# A nanobody against a replication-relaxation family protein

The surface covered by this nanobody lay near the C-terminus of its target, a replication-relaxation family protein from Bacillota, where a largely hydrophobic strand ran between helices and loops. All structures and binding outcomes here came from computer prediction, and none was measured in an experiment.

The target sequence: MVYRFRFCLSRHILFLASFSGNRACDRRLKILVDHGYLKRKKILYGIPYLYYLSTSGMRFIHVKAKEENIRIDQIHHDIALLDSLPLLIEKYHFSLSSMTTERELHIEDGFGVRKHHPDLVFQNDNESYAIEIELNLKTKSRLFKNIEDNYLHYDHQIWVVPLAQIKIQNILKESLEKYDNIEVVLLESFMS

The starting nanobody: DVQLVESGGGLVQPGGSLRLSCAASGRTFSFLAGGWFRQAPGKEREFIGAINWETGTAYYALSEKGRFTISRDNSKNTLYLQMNSLRPEDTAVYYCAAVGLYPSRKSFEMYWGQGTLVTVSS

The predicted pose of the binder on its target:
């Protein structure tokens, strides 16, 4: 569960593992941290602990992955990705069992080759859905290329974008004239 | 066929207040999030803030200093911008934007309003 993402906050684990409440979830997380299966780290002010598997935890569940290198520049992106899951699952009727993460998509890449992959993929009724969290515009050409790649490989592409990011929104709107499988959702729809 | 419509703009003296409203045409559109921008003549469009519809929690641009408040009224399906202590530099066209769902659709849809002019003049 946790290994599928770079890290999770406790609220994400509460949802993904279907705990009955915050207290039960926090107690279980403490046990796993105390026994060395999970690690936790507080990196940014105002953000709760980030939970991720230790090397011992990976061996216990028989996962052959290297220990997480949590990049500061990706923390907000990954929180937004995980925060989007409840609403996306509810509205699109996705199943967590059909979920494929970006990390899992890269397993099929060749050595030294990093292809573009969406942040998440879901399946529903034999249709594939690419999920993209785009908090900041890196370059216009990169965004255009990723939109085209998603059109070629997936039946739908859902882009989660902050309201403040007008340039990203305009590029997505313009691209809809050429690629009819684009849907835009505001990041603020998932924020509490 | 949804259109967001702003209202409440107009001429106001410095130090005055205005409340802008943004409503969807048609009653089938359910907001998920929305917010406000403004564009002064010759300037780029400036983000003011956004709101999560379900919780009513608002998020403001770092440059905002507490004179503006974003809110929503669930019973009227309307987004608001309350502007207090208005200054001549607040003169701009104010736009709302929102994303939401129709009950009969499974996809999100995003719309912009046409804008409402606010003029602050001494």
């Amino acid at each position: 569960m946790v290994y599928r993402f770079r890290f999770c906050l406790s609220r994400h684990i509460l949802f993904l593992a279907s705990f009955s409440g915050n207290r039960a979830c926090d107690r279980r997380l403490k046990i796993l941290v105390d026994h060395g299966y999970l690690k936790r780290k507080k990196i940014l002010y105002g953000i709760p602990y980030l939970y991720y598997l230790s090397t011992s935890g990976m061996r216990f569940i028989h996962v052959k992955a290297k220990e997480e290198n949590i990049r500061i520049d990706q923390i907000h992106h990954d929180i937004a990705l995980l925060d989007s899951l409840p609403l996306l699952i509810e509205k699109y009727h996705f199943s967590l069992s059909s979920m494929t993460t970006e990390r899992e998509l890269h397993i099929e890449d060749g050595f030294g080759v990093r292809k573009h992959h969406p942040d998440l993929v879901f399946q529903n009724d034999n249709e594939s859905y690419a999920i993209e969290i785009e908090l900041n515009l890196k370059t216009k050409s990169r965004l255009f290329k990723n939109i085209e790649d998603n059109y070629l490989h997936y039946d739908h592409q859902i882009w989660v974008v902050p309201l403040a990011q007008i340039k990203i929104q305009n590029i997505l709107k313009e691209s809809l004239e050429k690629y009819d499988n684009i849907e835009v959702v505001l990041l603020e729809s998932f924020m509490s | 066929d949804v259109q967001l419509v702003e209202s409440g703009g107009g001429l106001v003296q410095p130090g005055g207040s205005l409340r802008l409203s943004c409503a969807a045409s048609g009653r089938t559109f359910s907001f998920l999030a929305g917010g406000w921008f403004r564009q002064a003549p010759g300037k780029e469009r400036e983000f003011i803030g956004a709101i999560n519809w379900e919780t009513g929690t608002a998020y403001y641009a770092l440059s905002e200093k507490g004179r503006f408040t974003i809110s929503r009224d669930n019973s009227k399906n309307t987004l608001y911008l309350q502007m207090n202590s208005l200054r001549p530099e607040d003169t701009a066209v104010y736009y709302c934007a929102a994303v939401g769902l129709y009950p009969s659709r499974k996809s999100f849809e995003m719309y912009w309003g046409q804008g409402t002019l606010v003029t602050v003049s001494s």

Numbering ran sequentially along each chain, not by an antibody scheme. At the start, the nanobody's CDR3 lay against target residues E183, V185 and L186, CDR2 met the end of the target chain, and framework residues covered the target's L163, A164 and I166. A script made each design by editing the parent sequence, meaning the best one so far.

## Design 1: L32Q, A50I and S107H

In the nanobody, L32 of CDR1 grazed target S189, A50 of CDR2 sat against L163 and E188, and S107 of CDR3 touched E183. With all three replaced, predicted affinity was far lower. No reliable complex emerged. Isoleucine may have been too large for alanine's space, but the edits could not be separated.

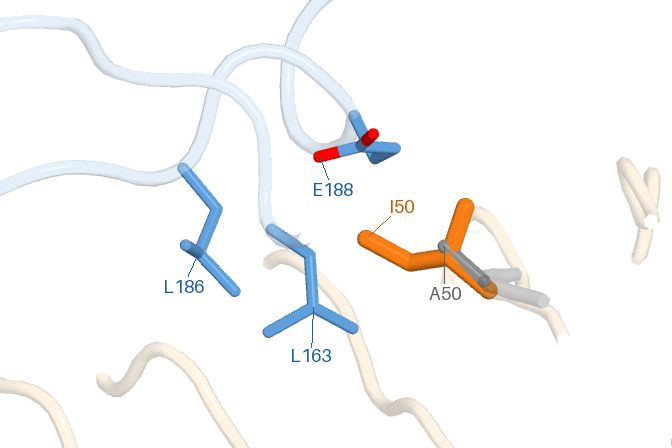
A50I laid onto the parent's pose, with the old side chain gray, the new one orange, and target L163, L186 and E188 blue. The close-ups each come from a single predicted structure, whose polar contacts are dashed; some don't hold up in repeat predictions, and the text doesn't count them.

## Design 2: Y59T, A98V and M110I

Y59 in CDR2 touched target M191 and hydrogen-bonded to the S192 backbone. In CDR3, A98 brushed target L186 and M110 rested on it. This design ranked lower. I110 added target Q169 and V98 made no lasting contact, while T59 kept M191 but lost the hydrogen bond. Nanobody T57 took over that bond, so the contacts offered no clear explanation.

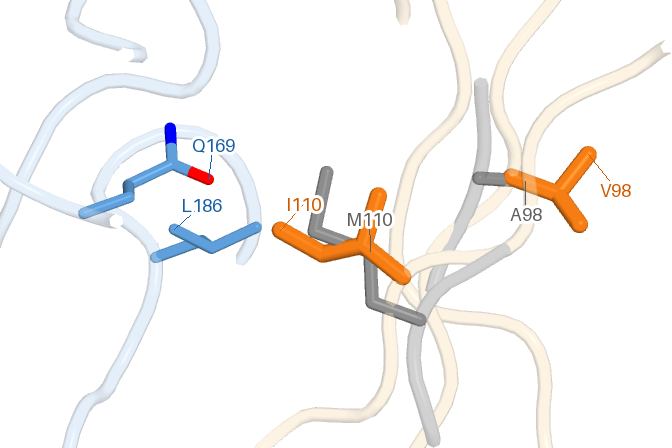
M110I and A98V near target Q169 and L186, with the parent laid onto the new pose.

## Design 3: L32Y, N52S and T57R

N52 in CDR2 hydrogen-bonded to the backbone of target E188, S189 and M191, while nanobody L32 and T57 only skimmed S189 and S192, respectively. The edits were predicted to be very harmful. The nanobody could not be placed with confidence, perhaps because serine was too short to reproduce asparagine's bonds.

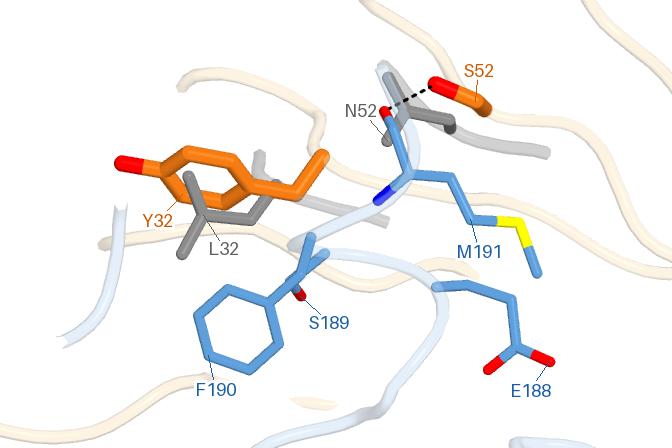
N52S and L32Y beside target E188, S189, F190 and M191.

## Design 4: A50N, N52H and S107N

Here the nanobody changed at A50, against target L163 and E188; at N52, bonded to the nearby backbone; and at S107, beside E183. The modelled interaction became far weaker, with no dependable arrangement. Larger polar side chains could plausibly have crowded CDR2 against the target.

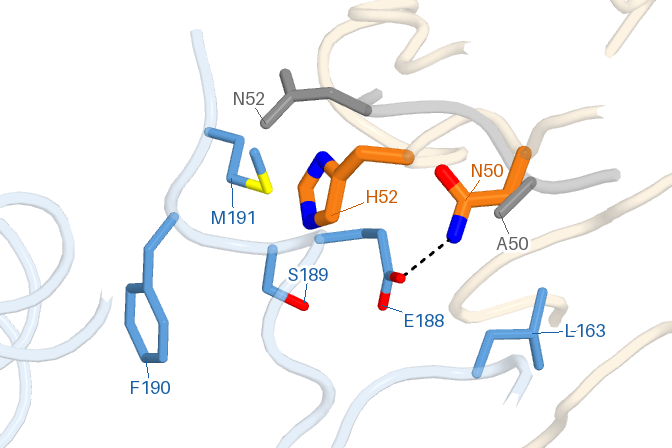
N52H and A50N with target L163 and E188 through M191.

## Design 5: A33S, N52D and F108L

A33 in CDR1 touched target L186, E188 and S189, N52 made its backbone bonds, and F108 in CDR3 nestled among target L88, K91, Y92 and V185. The design ranked far lower. Its geometry was uncertain, but aspartate lacks asparagine's side-chain hydrogen-bond donor, and its charge may have been unwelcome near target E188.

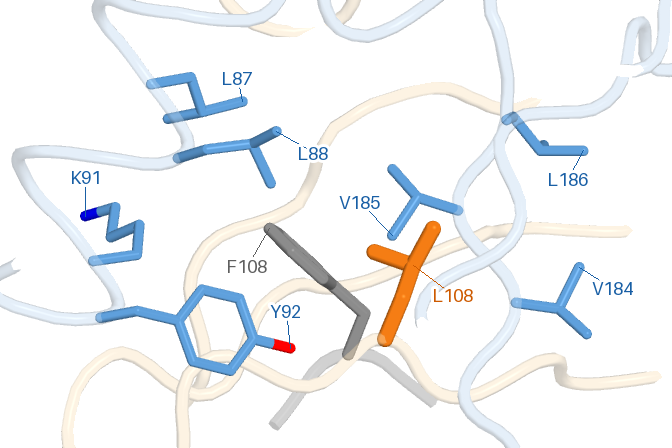
F108L laid onto the parent's pose, among target residues including L88, K91, Y92 and V185.

## Design 6: L32R, N52A and F108D

These edits replaced nanobody L32, loosely beside target S189, the backbone-bonding N52, and F108, with its ring against L88, K91, Y92 and V185. Predicted affinity was lower.

The nanobody moved, with R32 against target S189 and A52 against M191. D108 touched V185, paired its backbone with V184, and hydrogen-bonded to S189 and the L186 backbone. Those polar gains apparently did not repay the loss of the ring's packing and asparagine's bonds.

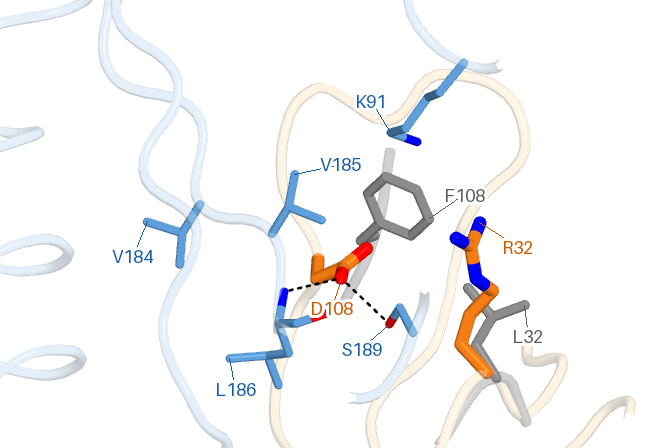
F108D and L32R near target K91, V184, V185, L186 and S189, with the parent laid onto the new pose.

## Design 7: A50R, A98I and M110Q

Nanobody A50 faced target L163 and E188, while M110 and, faintly, A98 met L186. Replacing them was expected to hurt badly, and no trustworthy complex resulted. Every larger residue tried at position 50 had now accompanied such a result, suggesting limited room, though none was tested alone.

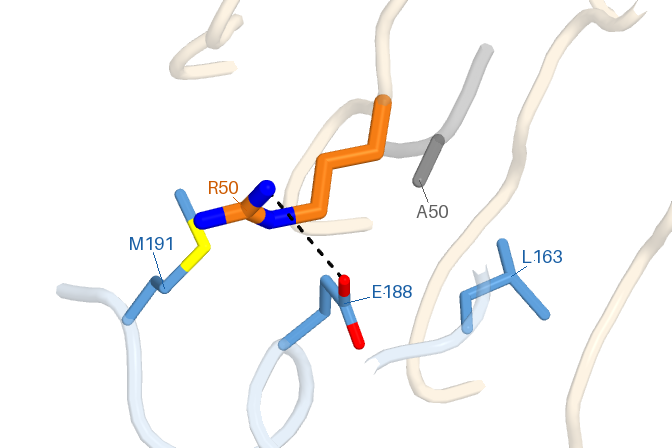
A50R beside target L163, E188 and M191.

## Design 8: L101Q, S107R and F108W

Within CDR3, L101 touched target K91, S107 touched E183, and F108 occupied the patch around Y92. The modelled interaction got weaker. In an altered orientation, W108 lay along Q169, K173 and V184 through L186, R107 reached L176, and Q101 kept only glancing contacts. Nanobody A33 lost its hold on L186, E188 and S189, so accommodating the larger ring may have cost contact elsewhere.

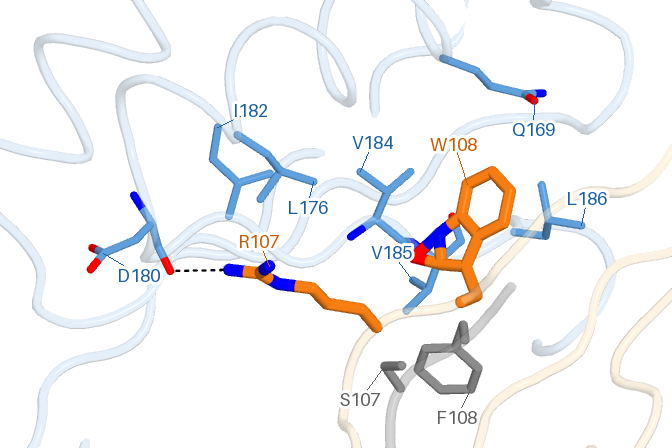
F108W and S107R near target Q169, L176 and V184 through L186, with the parent laid onto the new pose.

## Design 9: A33I, Y59W and F108I

Each binding loop received an edit: at A33, against target L186, E188 and S189; at Y59, against M191 and S192; and at F108, by Y92 and V185. Predicted affinity fell sharply. With no convincing placement, crowding at positions 33 and 59 and loss of the ring at 108 all remained possible causes.

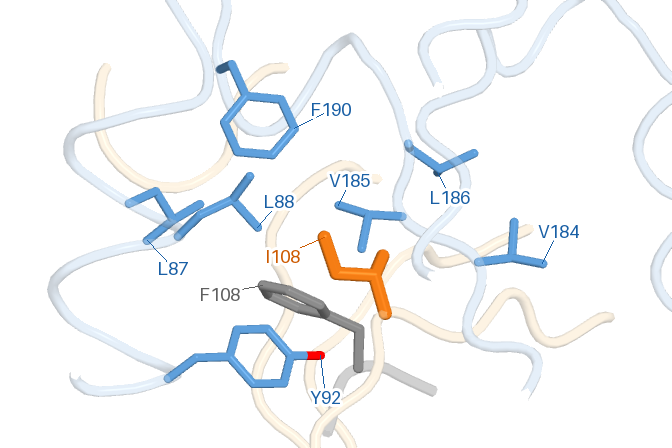
F108I laid onto the parent's pose, near target residues including L88, Y92, V185 and F190.

## Design 10: F31I, K106N and F108D

F31 in CDR1 had no stable target contact, and K106 in CDR3 just reached target K91 and Y92, where F108 was seated. The design ranked lower. I31 stayed unengaged, N106 grazed E183, and D108 repeated its bonds from design 6. Nanobody A33, R45 and A50 lost contact with target L186, I166 and L163, respectively, again suggesting a poor trade of packing for polar bonds.

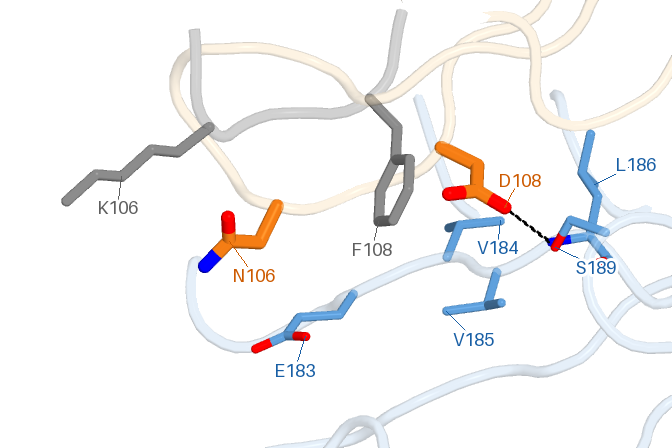
F108D and K106N near target E183 through L186 and S189, with the parent laid onto the new pose.

## Design 11: A98N, V99F and F108V

In CDR3, V99 leaned on target L186, A98 lightly met it, and F108 touched L88, K91, Y92 and V185. These edits were predicted to be severely harmful, and the binding mode was unresolved. Leucine, isoleucine and valine at 108 had all appeared in designs with this outcome, hinting that hydrophobicity alone could not replace phenylalanine.

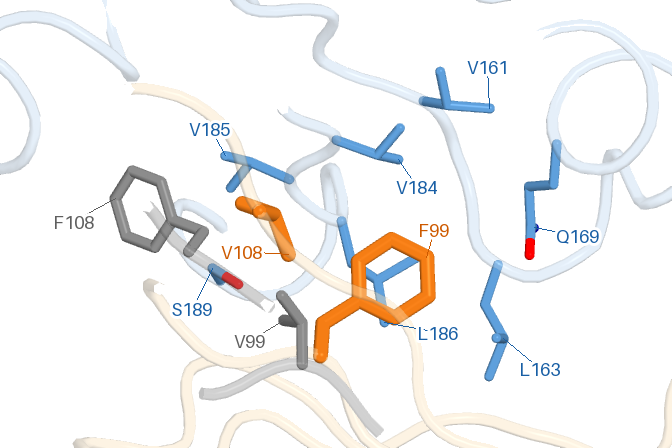
F108V and V99F laid onto the parent's pose, near target residues including L163, V185 and L186.

## Design 12: G34M, Y59F and K106R

G34 in CDR1 brushed target L163, Y59 held M191 and the S192 backbone, and K106 skimmed K91 and Y92. Predicted affinity was higher, and this design became the parent sequence.

The nanobody settled differently. R106 lay against target L176 and D180, hydrogen-bonded to the backbone of L176, Y179, D180 and I182, and paired its own backbone with V184. Arginine's guanidinium group can donate hydrogen bonds in several directions, which suits exposed carbonyls in a loop. That seemed the likeliest source of the gain, although it was not isolated. M34 still only brushed L163 and F59 kept M191, while nanobody S107 gained K173 and V184 and A33 lost its contacts.

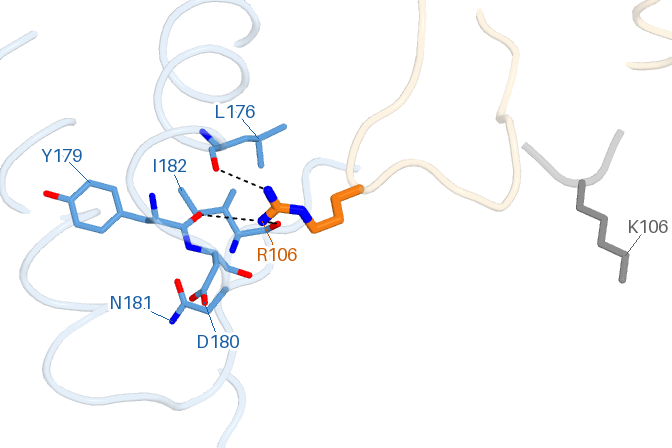
K106R with target L176 and Y179 through I182, with the parent laid onto the new pose.

## Design 13: T57R, A58T and S107Y

In the new parent sequence, CDR2's T57 touched target S192 and bonded to its backbone, A58 had no regular partner, and S107 met K173 and V184. The modelled interaction got stronger, and all three edits were carried forward.

R57 touched target M191 and formed a salt bridge with D83, despite approaching the positively charged R11. Y107 added L176, T58 remained unengaged, and nanobody E109 gained a salt bridge with K173. Either charge pairing or the broader tyrosine surface could have contributed.

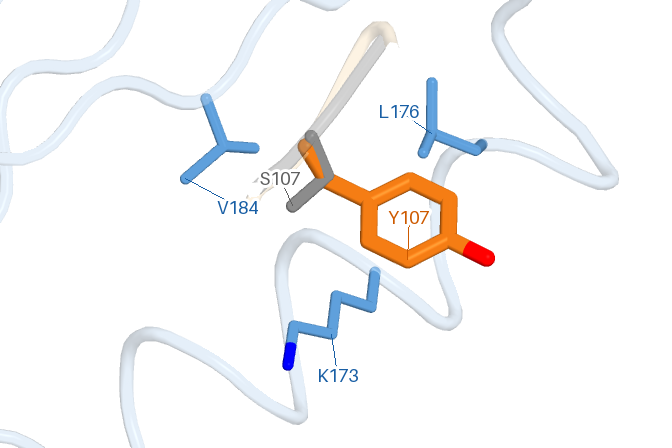
S107Y beside target K173, L176 and V184.

## Design 14: F29S, L32Y and Y107S

In CDR1, F29 made no consistent contact and L32 now rested on target S189. Nanobody Y107, against K173, L176 and V184, reverted to serine. This design ranked higher and became the parent sequence.

Y32 spread across target L186, E188 and S189 and bonded to the E188 backbone, a plausible benefit of a ring bearing a hydroxyl. Framework E44 gained a salt bridge with target K167. S29 stayed unengaged, S107 gave up L176, and R57 left both D83 and R11, so neither Y107 nor the D83 bridge appeared essential. L32Y and T57R had also been in design 3, with N52S and a different parent, suggesting that their value depended on context.

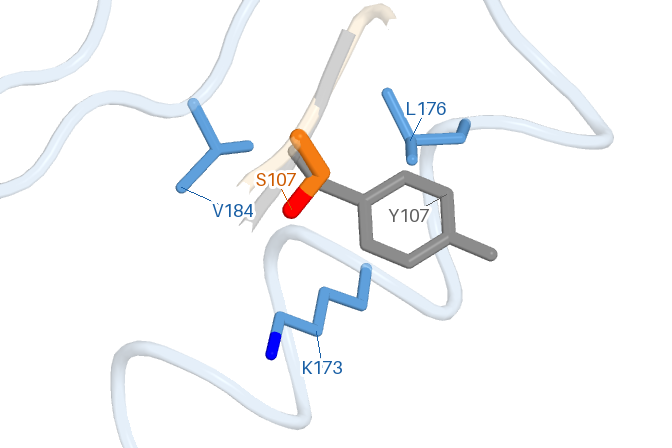
Y107S beside target K173, L176 and V184.

## Design 15: F59I, R106G and S107T

Nanobody F59 covered target L163 and E188, R106 gripped the backbone between L176 and I182, and S107 touched K173 and V184. Predicted affinity was far lower, and the edits were dropped. G106 retained only the backbone pairing with V184, I59 lost L163, and T107 moved to L176. This supported an important role for the arginine side chain, though the other edits may have shared the cost.

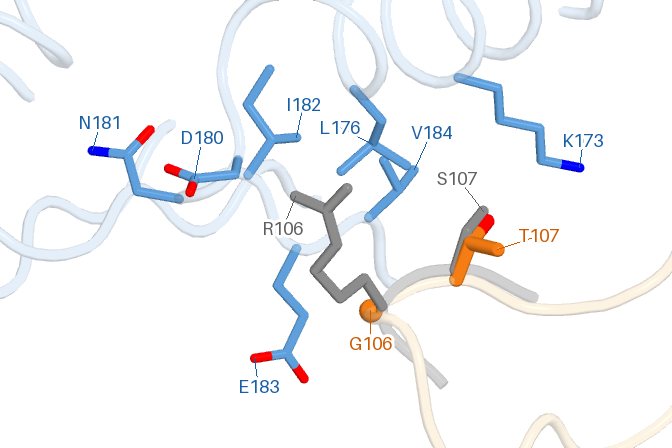
R106G and S107T with target K173, L176 and D180 through V184.

## What the predictions favored

Design 14 was the best overall and ranked far higher than the start, with a confidently predicted interface. It carried F29S, L32Y, G34M, T57R, A58T, Y59F and K106R.

Its sequence: DVQLVESGGGLVQPGGSLRLSCAASGRTSSFYAMGWFRQAPGKEREFIGAINWETGRTFYALSEKGRFTISRDNSKNTLYLQMNSLRPEDTAVYYCAAVGLYPSRRSFEMYWGQGTLVTVSS

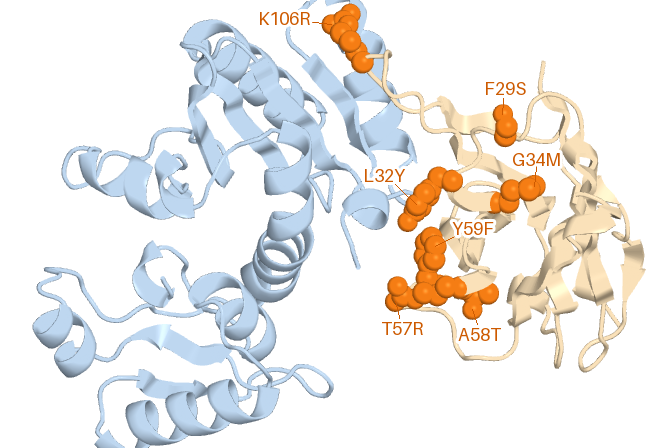
The whole final complex, with the target pale blue, the nanobody pale orange, and side chains that differ from the start as orange spheres.

The predictions favored a nanobody that combined bonds to the target's backbone with cover for its hydrophobic surface. Arginine at 106 supplied the bonds around target D180. Phenylalanine at 108, by then against Q169, K173 and V184 through L186, covered the strand, and serine sufficed at 107. Tyrosine at 32 provided both packing and a backbone bond around target E188.

Hydrophobic side chains did most of the rest. Nanobody F47, F59, V99 and M110 surrounded target L163, V99 and L101 met L186, and framework F37 and W112 covered I166. An acidic residue at nanobody position 44 complemented target K167.

The predictions disfavored designs that enlarged A33 or A50, replaced N52 or F108, put a nonaromatic residue at 59, or removed the R106 side chain. Because edits always came in groups, each of these preferences remained an inference.